# Nanobody replacements against holo-[acyl-carrier-protein] synthase

The target is bacterial holo-[acyl-carrier-protein] synthase: MTNIGIDLVKISRIQHAVERWGDRFLKRVFSSQEIDYCYQKKGRAIYASLAARFAAKEAFIKAVSEHVQEPVSWKDCEIGILEGGKPTLLVSECFRKQLFDANLQVSLSHDGDYAIALVFLNIQSHK

The starting nanobody, numbered sequentially along its chain: QVQLQESGGGLVQAGGSLRLSCAASERSPLIFRVGWFRQAPGREREFLAQIRLITERTYYAESVKDRTTISRDNAKNTVYLEMNNLNADDTGIYFCAAATGGSGWRPSEYDYWGQGTQVTVSS

The two are predicted to dock like this:
């Protein structure tokens, strides 16, 4: 069984949220590792990186929501970075168990004032 | 614009402790990290410690890590540097600095600087 989630996010919307709500917004949406990674960058690149991760969390929610028993939050999915800079999905224990040995993949991109993320979910059927 | 002001410097006896404060003129969501530096006469500014304001992760220069603590008071928008077991080599001007991003510890990696506070360690 396969499913796809996609989400498009304005980078400026993320920037405005950070400017208005500061660390309260950041801690509600992102892990400490995600925040530290994004803030290694400078200027607008910080917000592009945050927006791409927000889009990925939204895309993840869309891809998995009909396959789990409770609402999915932004922190149930963390975007990690593999060697070479490739993004990967780290899923909370609760939902990882519900999705069984699902194959989850993510791709991120941004251009102009937009970030986009796609999440691919492949759940292997047992028998 | 963010302005930083150090306080708590002065004359300290060898073996004593210092506690410096770095107050920001306003809370800015753009400031990610605050560091402390010092400059002995005739020497370049030396990194001492850094705290990341949102995650509160800390980093210390190897030379001082055993006797130094950096901390933050969120309510007062203030960052503190505590250093124990002072000796004459600790004499100098102590600066706080702030950065909007990045991960480096060199002075050039920091965007805003305080005026500095003199610490003098006497024997």
């Amino acid at each position: 069984m396969t499913n796809i989630g996609i989400d498009l996010v304005k980078i400026s919307r993320i920037q405005h949220a950070v400017e208005r709500w500061g660390d309260r917004f950041l801690k509600r949406v992102f892990s400490s590792q995600e925040i530290d990674y994004c803030y290694q960058k400078k200027g607008r690149a910080i917000y592009a990186s945050l927006a791409a991760r927000f889009a990925a969390k939204e895309a993840f929610i869309k891809a998995v929501s009909e396959h789990v028993q409770e609402p999915v939050s932004w922190k149930d999915c963390e975007i990690g970075i593999l060697e070479g800079g490739k993004p990967t999905l780290l899923v909370s224990e609760c939902f990882r168990k519900q999705l069984f040995d699902a194959n989850l993949q993510v791709s991120l991109s941004h251009d102009g004032d937009y970030a986009i993320a796609l999440v691919f979910l492949n759940i292997q059927s047992h028998k | 614009q963010v302005q930083l002001q150090e306080s708590g410097g002065g004359l300290v006896q060898a073996g004593g402790s210092l506690r410096l404060s770095c107050a920001a003129s306003e809370r800015s969501p753009l400031i990610f990290r605050v560091g402390w530096f010092r400059q002995a006469p005739g020497r370049e500014r030396e990194f001492l410690a850094q705290i990341r304001l949102i995650t509160e992760r800390t980093y210390y220069a190897e030379s001082v890590k055993d006797r130094t603590t950096i901390s933050r008071d969120n309510a007062k928008n203030t960052v503190y540097l505590e250093m124990n077991n002072l000796n004459a080599d600790d004499t100098g001007i102590y600066f706080c600095a702030a950065a909007t991003g990045g991960s480096g510890w060199r002075p050039s990696e920091y965007d805003y600087w305080g005026q500095g506070t003199q610490v003098t360690v006497s024997s």

All structures and binding changes here are computer predictions, and none has been measured.

## CDR1 and CDR2

Problem: The starting binder, our first template, has no reliable placement on the target and so no assignable contacts. What do L30Y and F32L in CDR1, with T55I in CDR2, do in round 1?

Solution: Computed binding goes down. Placement remains uncertain, so contacts cannot explain why.

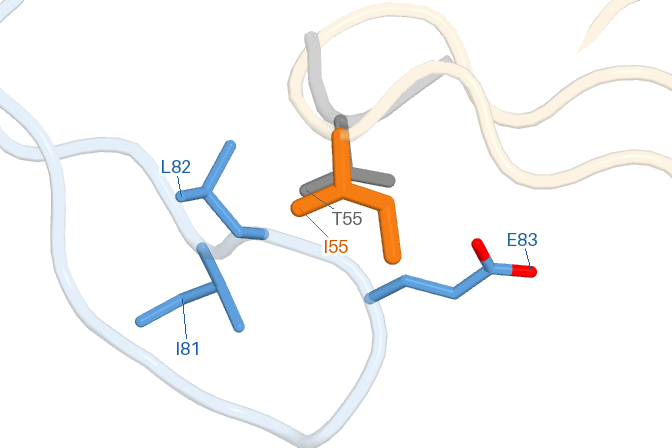
T55I near target Ile81, Leu82 and Glu83, with the old binder overlaid on the new pose (old side chain gray, new orange, target residues blue). In every panel, a dashed line is a polar contact in that particular model; the discussion ignores those that don't recur across predictions.

Problem: Round 2 makes R27N in CDR1 and I54W and T55K in CDR2, all at positions without known partners. What happens?

Solution: Computed binding falls, and the model again settles on no site.

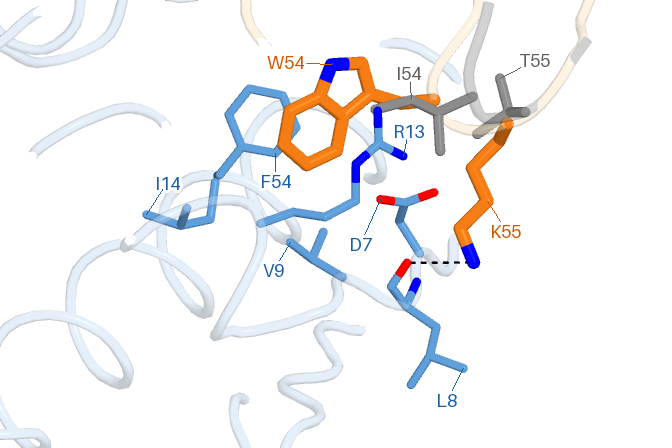
I54W and T55K near target Asp7, Arg13 and Phe54, with the old binder overlaid on the new pose.

Problem: What about round 3, where R52D reverses a CDR2 charge in the unplaced template?

Solution: The reversal lowers computed binding, with no dependable structure to show why.

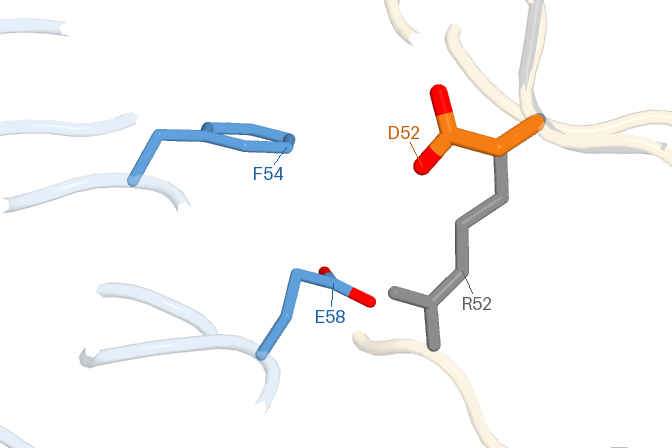
R52D near target Phe54 and Glu58, with the old binder overlaid on the new pose.

Problem: In round 4, R52I and R57V exchange two CDR2 arginines, neither with an established contact, for hydrophobic residues. How does the binder fare?

Solution: Computed binding goes down, and the binding site stays unresolved.

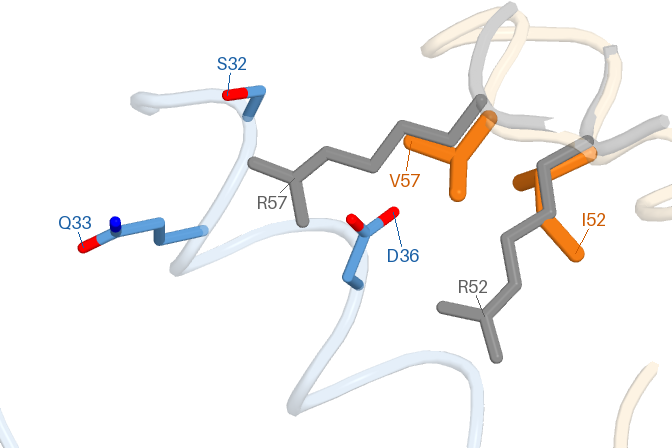
R52I and R57V near target Ser32, Gln33 and Asp36.

Problem: Round 5 keeps the charge of the binder's Arg57, whose partners are unknown, and changes its shape. What does R57K do?

Solution: Computed binding goes up, and this becomes the template. The binder now has a credible placement, with Lys57 lying against target Asp36 in a salt bridge. Since arginine is also positive, lysine's smaller tip may simply fit this helix better.

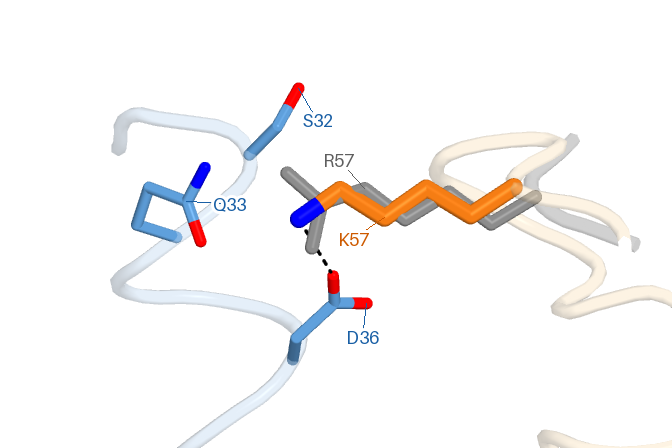
R57K near target Ser32, Gln33 and Asp36.

Problem: The binder's Leu30 rests against target Tyr47. How does L30Y alone do in round 6?

Solution: Computed binding drops sharply and the placement becomes uncertain. The larger ring may not fit with CDR1 arranged as it is in this template.

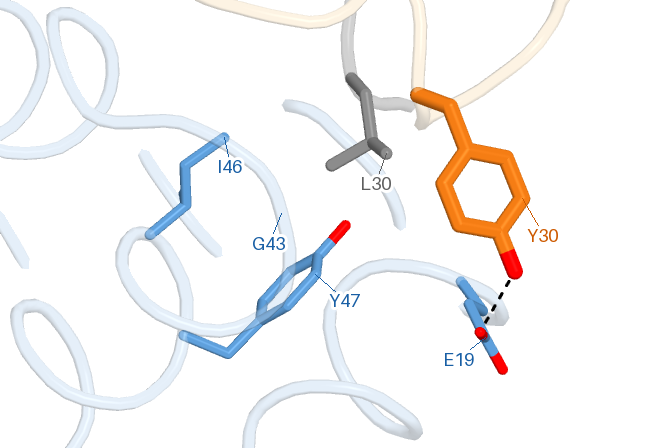
L30Y near target Glu19, Ile46 and Tyr47.

Problem: The binder's Thr55 touches target Ser32, Ile35 and Asp36, and hydrogen-bonds to the last. What follows when T55S removes its methyl group in round 7?

Solution: Computed binding goes far down, leaving no reliable pose. This template may depend on the methyl's packing.

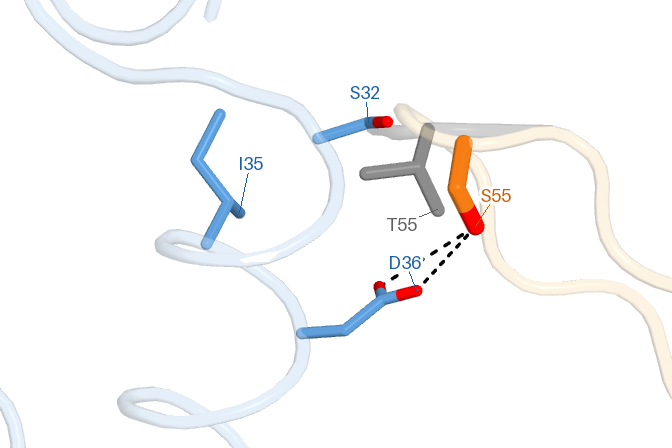
T55S near target Ser32, Ile35 and Asp36.

## CDR3 and CDR1

Problem: Ser103 in CDR3 only grazes target Gln40. What does S103N bring in round 8?

Solution: Computed binding holds about steady, and the template keeps serine. Asparagine lies more fully against Gln40, but that contact apparently adds little.

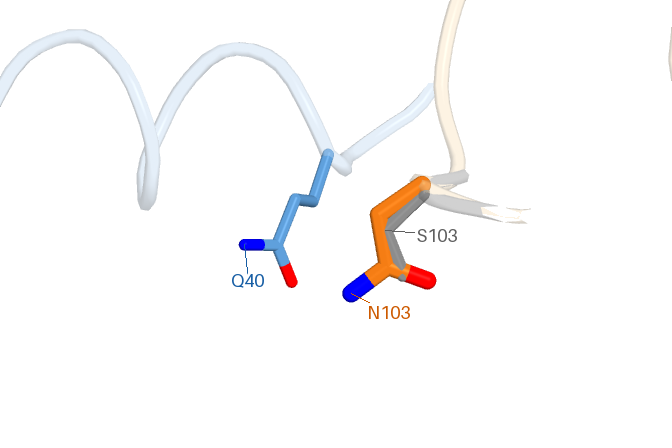
S103N beside target Gln40.

Problem: In CDR1, Ser28 has no lasting partner and Leu30 touches target Tyr47. What comes of pairing S28T with L30Y in round 9?

Solution: Computed binding rises, and both replacements enter the template. The binder shifts: Thr28 meets target Glu19, while Tyr30 lies against target Val18, Gly22, Leu26 and Tyr39 and hydrogen-bonds to Asp23. Binder Gly102 gains backbone hydrogen bonds with target Tyr39 and Lys41. In exchange, binder Arg27 loses its salt bridge to Asp23, and binder Phe32 leaves Ile35 and Asp36.

Only S28T separates this variant from round 6, so threonine may favor a pose that has room for the ring. Its effect without Tyr30 is untested.

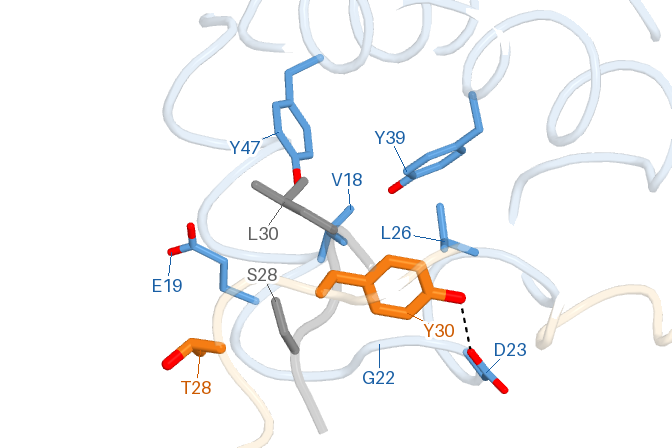
S28T and L30Y near target Glu19, Asp23, Tyr39 and Tyr47, with the old binder overlaid on the new pose.

Problem: The binder's Gly102 pairs its backbone with those of target Tyr39 and Lys41. What happens when G102N gives it a side chain in round 10?

Solution: A steep fall in computed binding follows, with no trustworthy placement. The close backbone approach probably needs glycine's small size or flexibility.

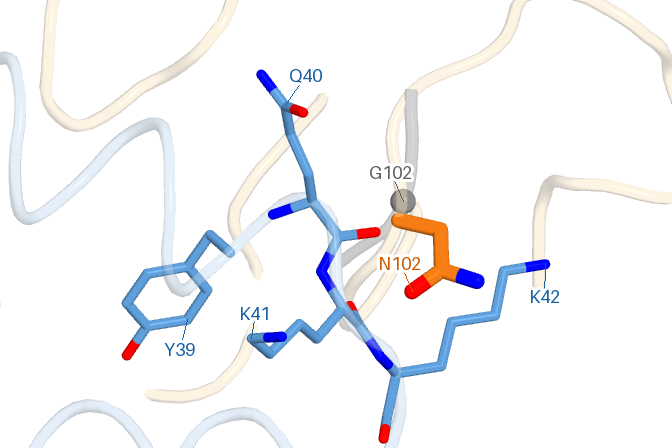
G102N near target Tyr39, Gln40, Lys41 and Lys42, with the variant overlaid on the earlier pose.

## The helices bearing target Asp23 and Asp36

Problem: Binder Tyr30 covers the patch around target Leu26 and bonds to Asp23, while binder Arg52 and Lys57 form salt bridges with target Asp36. What do Y30I, R52S and K57S do in round 11?

Solution: Computed binding plunges, and the model can no longer place the binder with confidence. Removing the ring and both charges plausibly weakens two anchors, though the effects cannot be separated.

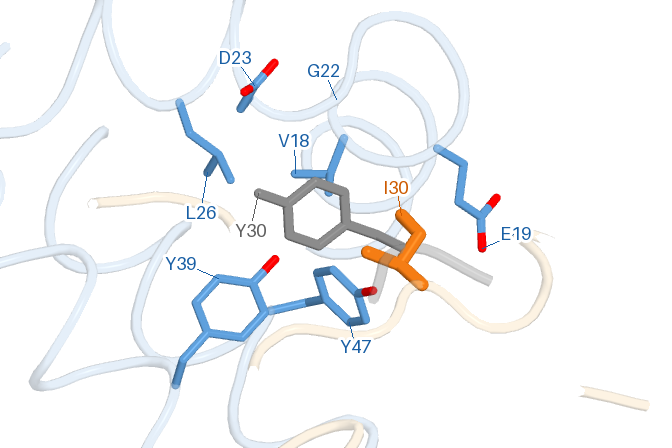
Y30I near target Val18, Asp23, Leu26 and Tyr39.

Problem: Binder Phe32 touches target Tyr39, binder Thr55 now touches only target Ser32, and Trp105 in CDR3 has no steady partner. How do F32Y, T55S and W105R fare in round 12?

Solution: Together they raise computed binding, and the template takes all three. Tyr32 keeps the Tyr39 contact and adds packing and a hydrogen bond with target Asp36. Ser55 also bonds to Asp36, while Arg105 makes no lasting contact. Elsewhere, binder Tyr30 settles against target Asp23, and framework Arg72 comes near the like charge of target Lys27.

Hydroxyls suit a carboxylate and may explain the gain, but no single replacement can be credited. Serine may be tolerated here, unlike in round 7, because Thr55 has less packing to lose in the shifted pose.

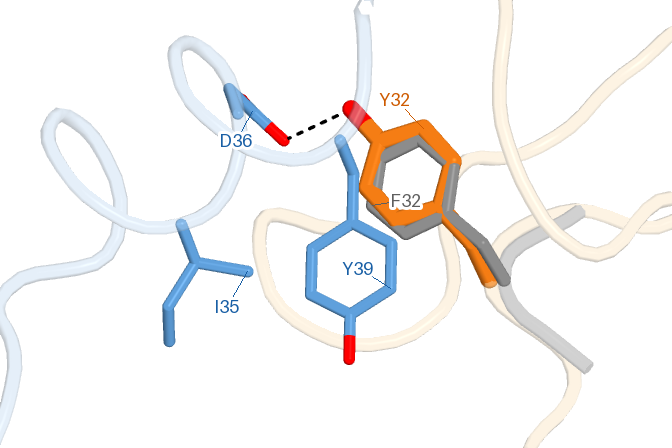
F32Y near target Ile35, Asp36 and Tyr39.

Problem: In CDR2, Arg52 pairs with target Asp36, and Ile54 sits against target Asp23, Leu26, Lys27 and Ile35. What results from R52S and I54L in round 13?

Solution: Computed binding goes down. Leu54 keeps the same neighbors, but Ser52 has no steady contact, and binder Tyr32 and Ser55 lose, respectively, their packing and hydrogen bond with Asp36. Binder Arg27 gains a hydrogen bond to the backbone of target Arg20, and binder Glu109 a salt bridge with target Lys42. The losses around Asp36 probably outweigh these gains.

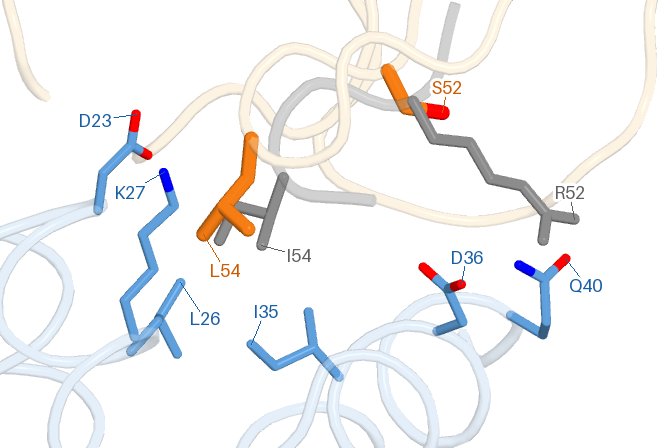
R52S and I54L near target Leu26, Lys27, Ile35 and Asp36.

Problem: Binder Tyr30 touches target Val18, Gly22, Asp23, Leu26 and Tyr39, with a hydrogen bond to Asp23. What does the larger ring of Y30W do in round 14?

Solution: It lowers computed binding. Tryptophan covers the same residues without the hydrogen bond, and binder Ile54 loses contact with Leu26. These losses seem to matter more than the separation of binder Arg72 from target Lys27.

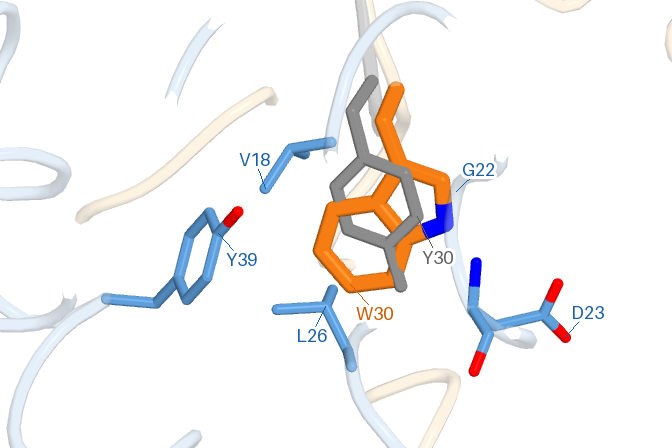
Y30W near target Val18, Gly22, Asp23, Leu26 and Tyr39.

Problem: Binder Tyr32 lies against target Asp36 and Tyr39 and hydrogen-bonds to Asp36, the salt-bridge partner of binder Arg52. What about Y32H with R52Y in round 15?

Solution: Computed binding declines. His32 keeps those contacts and adds target Ile35, but Tyr52 only brushes Asp36, and binder Lys57 loses its salt bridge there too. Losing both charge pairs is the likely cost, despite a new one between binder Glu109 and target Lys42.

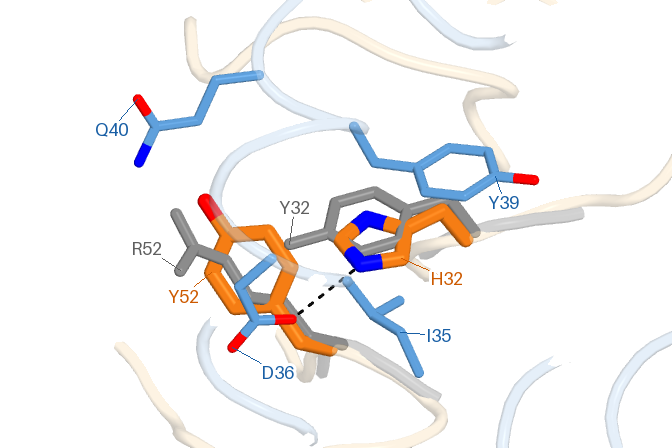
Y32H and R52Y near target Ile35, Asp36, Tyr39 and Gln40.

Problem: In round 16, Y30F removes the hydroxyl from binder Tyr30, which bonds to target Asp23 and covers the surrounding patch. What is the effect?

Solution: Computed binding goes down. Phenylalanine keeps the ring's neighbors, but the hydrogen bond disappears, as does the contact of binder Ile54 with target Leu26. The hydroxyl probably both grips Asp23 and helps align nearby packing.

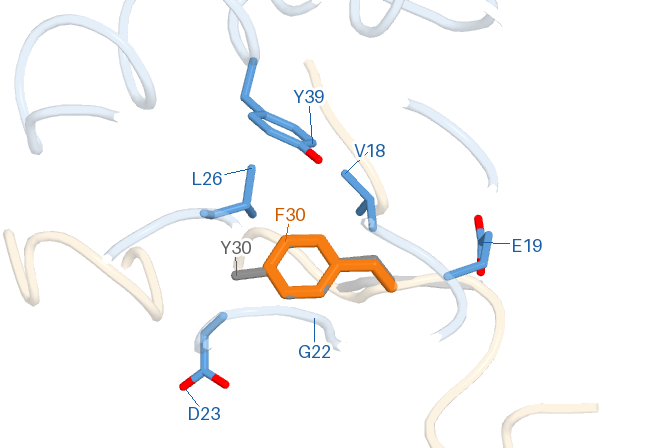
Y30F near target Val18, Gly22, Asp23, Leu26 and Tyr39.

## The whole interface

The best design comes from round 12 and carries S28T, L30Y, F32Y, T55S, R57K and W105R. Its computed binding is far above the start's, and its interface is confidently predicted.

Its sequence is: QVQLQESGGGLVQAGGSLRLSCAASERTPYIYRVGWFRQAPGREREFLAQIRLISEKTYYAESVKDRTTISRDNAKNTVYLEMNNLNADDTGIYFCAAATGGSGRRPSEYDYWGQGTQVTVSS

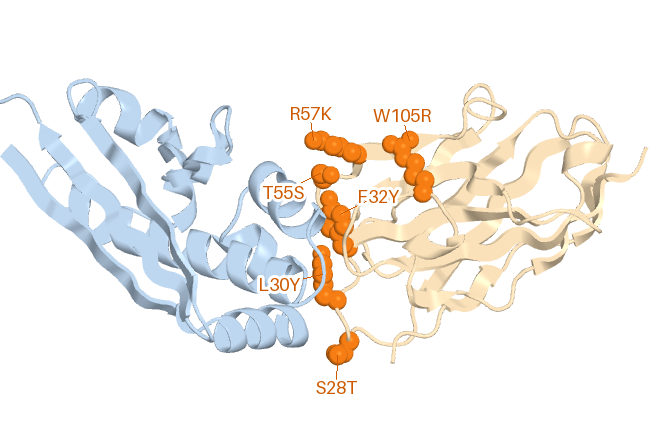
The final complex, with the target pale blue, the binder pale orange and side chains that differ from the start as orange spheres.

The predictions favor a binder that surrounds target Asp36 with positive charges, from Arg52 and Lys57, and hydroxyls, from Tyr32 and Ser55. At target Asp23, they favor a hydrogen bond from Tyr30, accompanied by a salt bridge from framework Arg72. The Tyr30 ring and the binder's hydrophobic Ile54 cover the surface around target Leu26, while Gly102 in CDR3 pairs with the backbone of target Tyr39 and Lys41.

They disfavor adding bulk at binder position 102, putting phenylalanine or tryptophan at 30, and combinations that strip positive charge from around target Asp36. Context matters as well: L30Y and T55S each sharply lower computed binding alone in an earlier template, yet both belong to the best design.